User: A methionine sits amid a helical, arginine-rich site on RecX, a regulatory protein from Gammaproteobacteria. How does this 63-residue minibinder meet it?

Target: MKSEKMCGRDIRLVAMNYLARREHSCLELSQKLSRRFPNDLRKIYAEVDRLTDEGLQSDTRMAEAFIRARSNRGQGPAKIRKELQAKGLSDRDISWGFEETKVDWFALAEQVARKKFGVLSEQDKDLQSRARVTRFLQQRGFSYDHIASFY

Starting binder: QDDVYAAALLLIRMIQSGRYPDDMRREMRRVLREASGASDPEDAFRLIKRAIARFAREELEDE

Modelled complex:
């Protein structure tokens, strides 16, 4: 049977393995740790708090890294915001992350559409072609304003 | 490759945290230099991960 001190070290080691691969939100890290250590929730919260105090875990760094990674995959901001909210980030930290990354969502929407559908101006004049492009980009999390900008 | 960058950043943040004695921080910096010279990214990642695991087990002395 592990001692209380030894169990805390196991939680920290597993947490550090997650963080060594990428930034994690506090909620995300706590949820992963809870699957590995289901009877140790109080110790998990204490260890995550310690990691935050040490600067090894940061919700703001996680938001910035996530926005960069997902925008590089061609995801729009509405989808990214929903996913960050599900990972427990505050709306303030999410908005800060969008401001820090400075992604041009209008340019990205056009780039993603062009990659998927090719040249848009001449071939996408009918309503059915525009509806298909619009649905695809909305599914990726772009707003109608982003999509309308290149018609 | 992304794993090497993420692990290196975590080790750098451990150095910057102020929670480790000078001799441990020097060893962490040495590991980063060794990893930067490794020709195989997997070797670099293993070096950094081993250091992270070693120092994650150490008692913190700021208390």

Model: Binder L10, M14 and I52 rest against that methionine, RecX M16, from the first and third helices. All structures and binding outcomes here are computed, and none is measured.

User: What happens in a trial of A7I, R19L, E59A and L60Q?

Model: Predicted binding is sharply reduced, with no reliable placement. Binder A7 has a backbone hydrogen bond to RecX A20, and loop residue R19 lies against RecX E54. Disturbing either could matter, but no substitution is isolated.

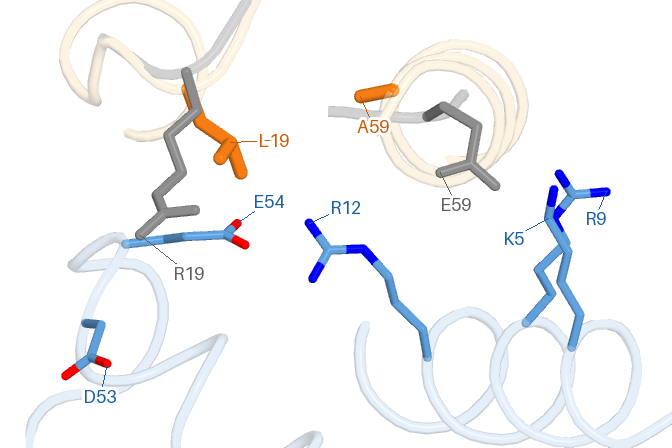
R19L and E59A overlaid on the earlier pose near RecX R12 and E54, with old side chains gray, new ones orange and target residues blue. Throughout, dashed lines are the polar contacts of just the one model drawn; the text goes by what most predictions agree on, which may be fewer bonds.

User: And D3E, R13F, S17A and A53G?

Model: This variant is far inferior by the score and docks unconvincingly. The original D3, R13 and S17 contact RecX R21, R61 and E54 respectively. Glycine may also loosen the third helix.

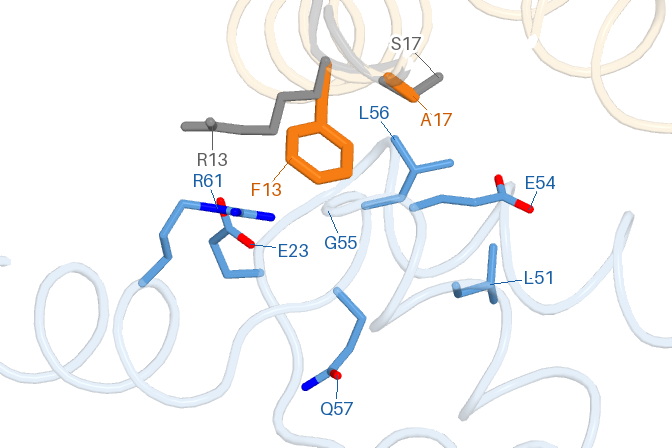
R13F and S17A overlaid on the earlier pose near RecX E54 and R61.

User: What about A56V alone?

Model: Predicted binding is improved, making this the baseline. In the third helix, alanine offers a backbone hydrogen bond to RecX R12, whereas valine nestles against RecX R12, L13 and M16. Its extra carbons probably fill a hydrophobic gap.

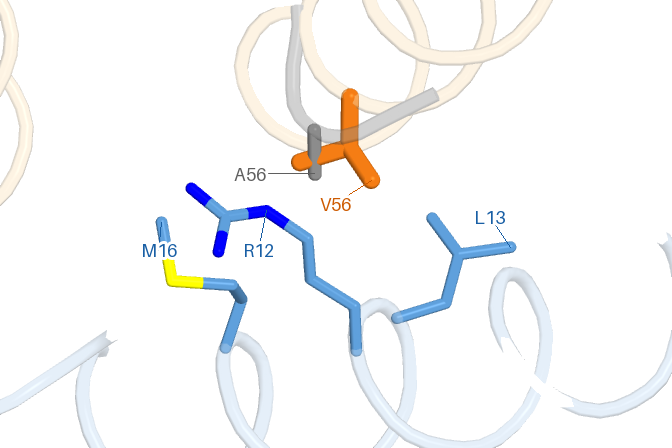
A56V beside RecX R12, L13 and M16.

User: How do M14I, F45L, V56L and E61F fare?

Model: Predicted binding is greatly reduced, and the pose becomes uncertain. Baseline M14 and V56 both touch RecX M16, while F45 leans on RecX R21. The replacements stay hydrophobic, so shape may matter, as may the charge lost at 61.

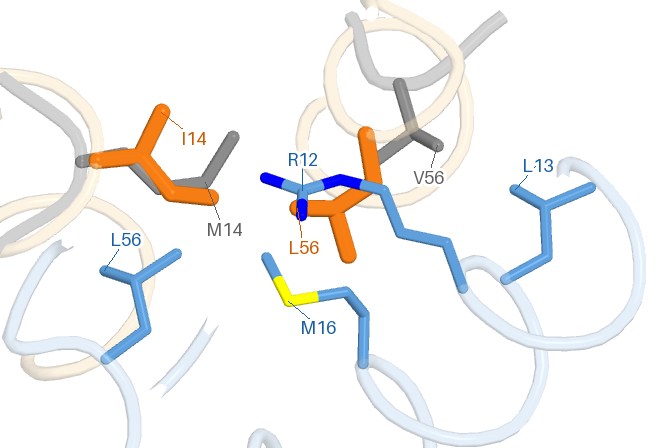
V56L and M14I overlaid on the earlier pose near RecX L13, M16 and L56.

User: R19Y, E59Y and L60E?

Model: Predicted binding is essentially unchanged, so the baseline stays. Binder positions 19 and 59 lose salt bridges to RecX E54 and R12, but Y19 hydrogen-bonds to the RecX D53 backbone and E60 pairs with RecX R12 and R50. Gains and losses may cancel.

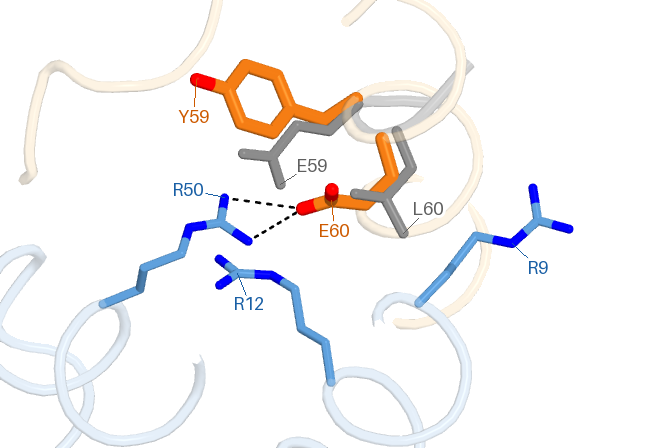
L60E and E59Y near RecX R9, R12 and R50.

User: What does K49M do?

Model: It is much inferior by the score, leaving no dependable pose. Removing the third-helix lysine should ease repulsion from nearby RecX R21, so the contacts do not explain this.

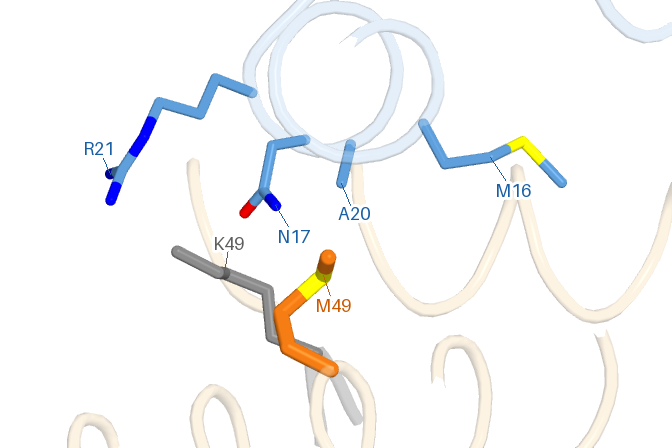
K49M near RecX N17, A20 and R21.

User: And K49M together with A6Q, A53E and E63Q?

Model: Predicted binding is improved, and all four enter the baseline. Where A6 meets only RecX R21, Q6 spans RecX A20 to R22 and hydrogen-bonds to the RecX L19 backbone. Binder M49 settles on RecX N17 and A20, and E53 on RecX L13, though V56 slips off RecX M16. The effect of K49M apparently depends on its companions.

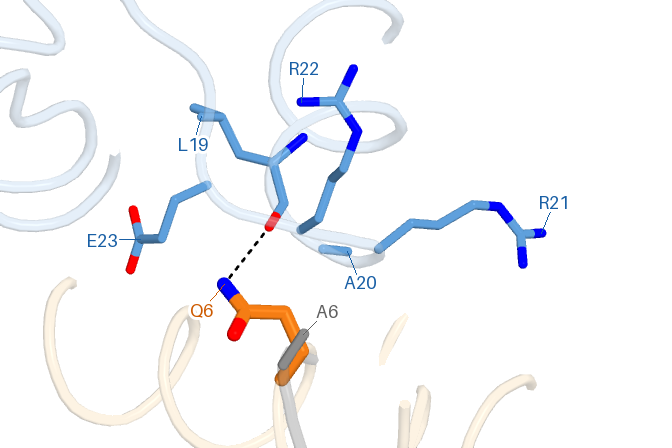
A6Q beside RecX L19 through E23.

User: R13N, I52K and V56L?

Model: Predicted binding is heavily reduced, with no trustworthy docking. Asparagine cannot keep the salt bridge from binder R13 to RecX E23, and I52K puts a charge where isoleucine covers RecX M16. Either could hurt, as could the larger leucine.

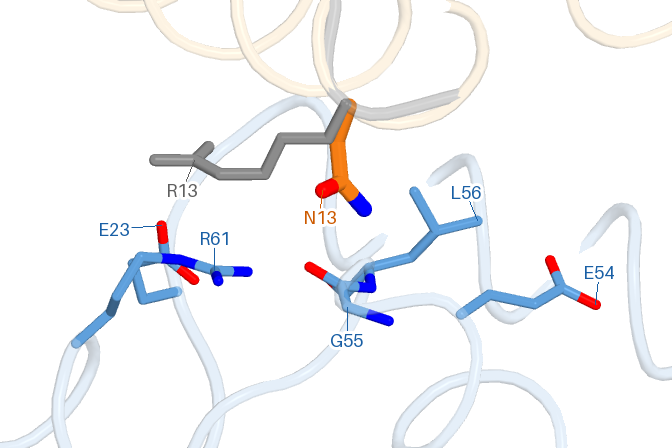
R13N overlaid on the earlier pose near RecX E23 and R61.

User: What about R19N, Y20W and V56Y?

Model: By the score, the trio is far inferior. Binder Y56 hydrogen-bonds to RecX R12 and reaches RecX M16, but the loop loses both its hold on RecX E54 and the Y20 hydrogen bond to RecX R12. Those losses may outweigh the gain.

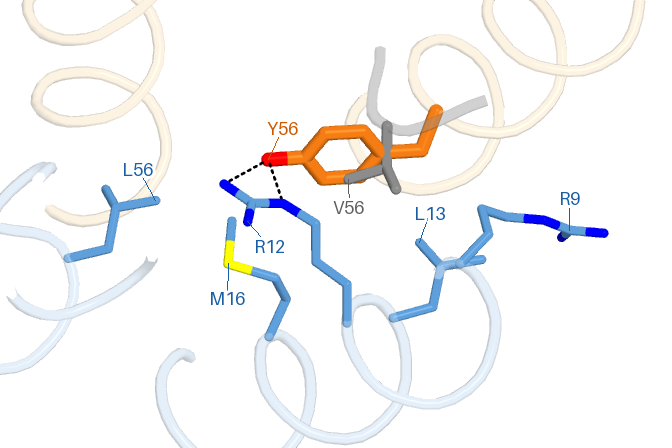
V56Y near RecX R12, L13 and M16.

User: A7T, L10M, F45N and L60N?

Model: Predicted binding is much reduced, and placement is unreliable. Baseline L10 fits among RecX M16, L19, A20 and L56, while F45 and L60 lie along target arginines. Reshaping that center and making its flanks polar plausibly weakens packing.

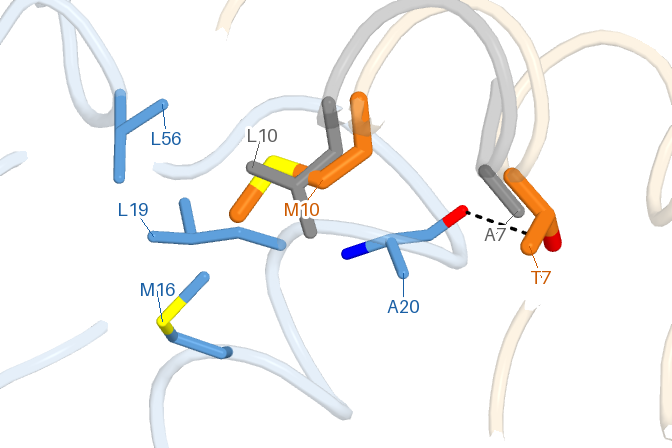
L10M and A7T near RecX M16, L19, A20 and L56.

User: How about Q6G, R33D, F45R and M49L?

Model: The result is far inferior by the score, and the binder shifts to another pose. Its positions 6, 45 and 49 all lose their contacts around RecX A20 and R21. Repulsion between the new arginine and RecX R21 may contribute.

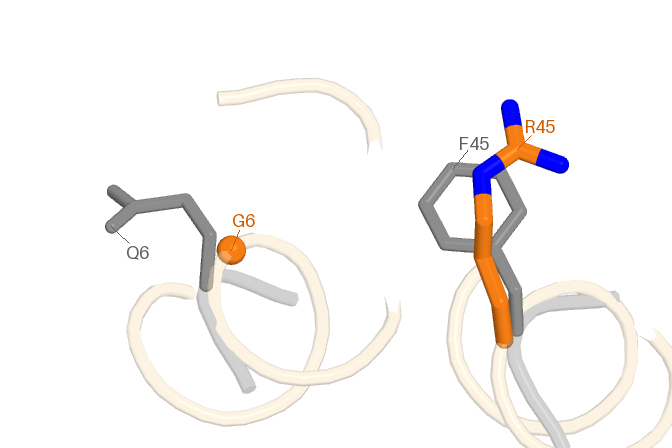
Q6G and F45R, with the old binder overlaid on the new pose.

User: D3E, F55V and D62R?

Model: Predicted binding is improved, and these join the baseline. Binder E3 keeps the aspartate's salt bridge to RecX R21, while positions 55 and 62 make no lasting target contact before or after. Binder V56 regains RecX M16, but the cause is unclear.

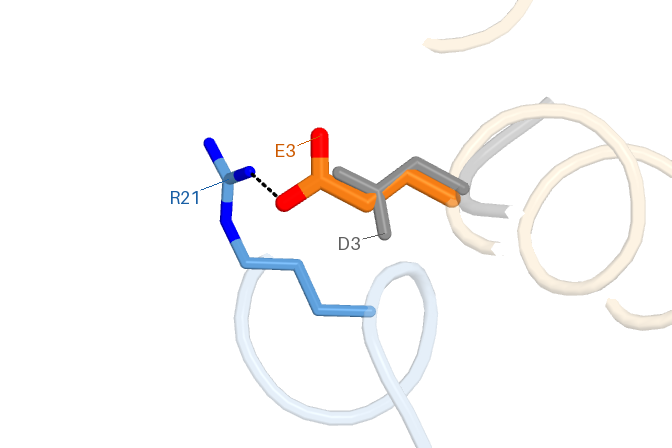
D3E beside RecX R21.

User: What comes of I48L, R57E, E59A and L60E?

Model: This set is superior by the score and becomes the baseline. R57E removes a positive charge near RecX R9 and touches RecX L13. Binder E60 keeps leucine's contact with RecX R9, adding a salt bridge to RecX R50 and a backbone hydrogen bond to RecX K5. Better charge matching may offset the bridge to RecX R12 that E59A gives up.

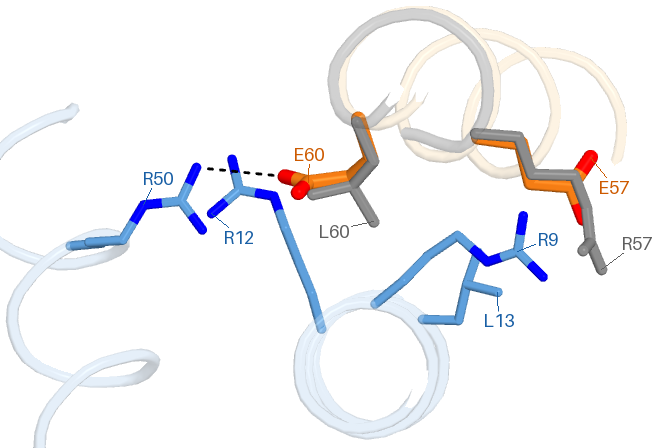
L60E and R57E near RecX R9, L13 and R50.

User: E3R, A8R, R19K and R54E?

Model: Predicted binding is strongly reduced. E3R turns attraction to RecX R21 into likely repulsion, and binder K19 pairs with RecX D53 instead of E54. The other two make no lasting target contact. The reversal at 3 is a plausible but unproven cause.

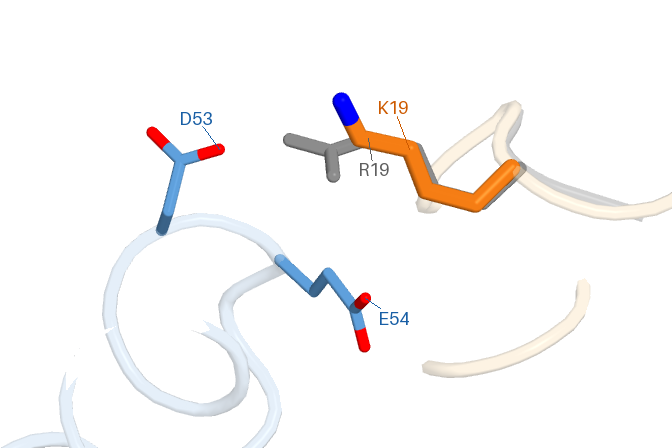
R19K beside RecX D53 and E54.

User: And S39P?

Model: Predicted binding is about unchanged, and serine stays. Neither residue engages the target from this binder loop.

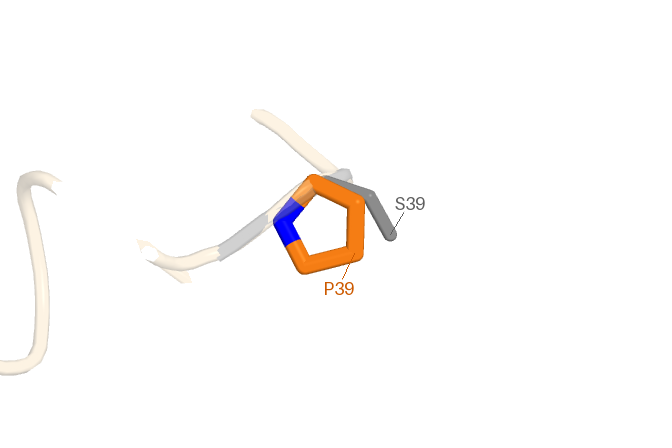
S39P, with no target residue close enough to draw.

User: E3Q, R19W, E53D and E60N?

Model: Together they are far inferior by the score. Binder positions 3, 19 and 60 lose salt bridges to RecX R21, E54 and R50, while D53 preserves the glutamate's contacts with RecX L13 and N17. The combined loss of charge pairs may be responsible.

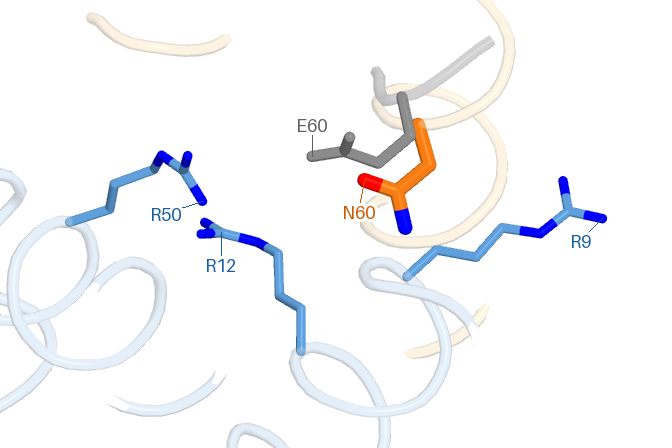
E60N near RecX R9, R12 and R50.

User: What about E3V by itself?

Model: It leaves predicted binding practically unchanged and is not kept. Valine rests against RecX R21 in place of the salt bridge, suggesting that nonpolar contact can serve instead.

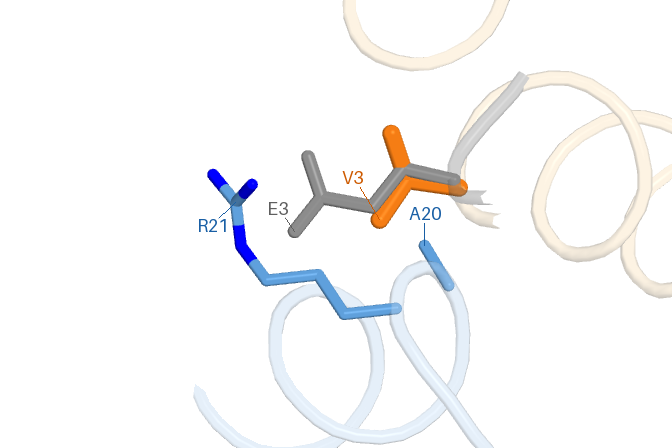
E3V beside RecX A20 and R21.

User: And E60W?

Model: Again predicted binding is roughly unchanged, so glutamate remains. Tryptophan gives up the bridge to RecX R50 but spreads over RecX K5, G8, R9, R12 and E47, which probably compensates.

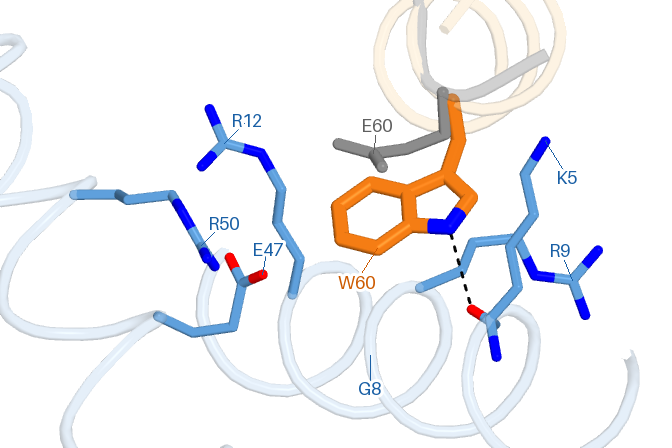
E60W among RecX K5, G8, R9, R12, E47 and R50.

User: Which design is best overall?

Model: The baseline completed by I48L, R57E, E59A and L60E is far superior to the start by the score, with a confidently predicted interface.

Best design: QDEVYQAALLLIRMIQSGRYPDDMRREMRRVLREASGASDPEDAFRLLMRAIERVVEEAEERQ

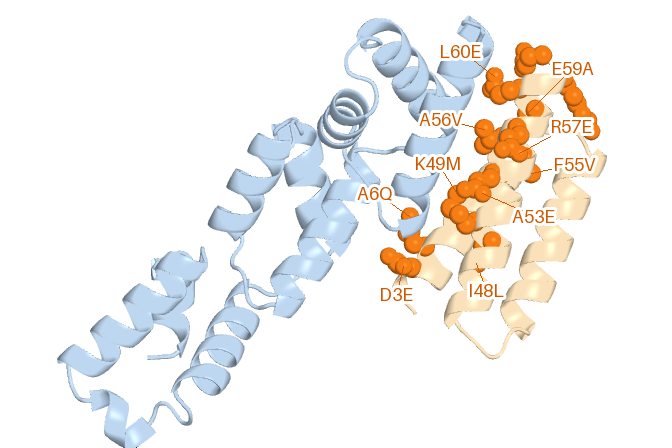
The final complex, with RecX pale blue, the binder pale orange and side chains that differ from the start as orange spheres.

User: So what does this target want?

Model: The predictions favor a hydrophobic center of binder L10, M14, I52 and V56 around RecX M16. Valine at 56 is the only gain traced to a single substitution. Nearby, binder A7, Q6, F45 and M49 cover RecX A20 to R22, with methionine favored only alongside other changes.

At the rim, they favor acids or neutral side chains that pack against the target's arginines: glutamate or valine at binder position 3, and glutamate or tryptophan at 60. Binder E53 and E57 border RecX L13, while R13, R19 and Y20 engage RecX E23, E54 and R12 respectively.

They disfavor variants that put charge in the center, set arginine against RecX R21, detach the loop or drop several salt bridges together. Those warnings come from grouped substitutions, so each remains an inference.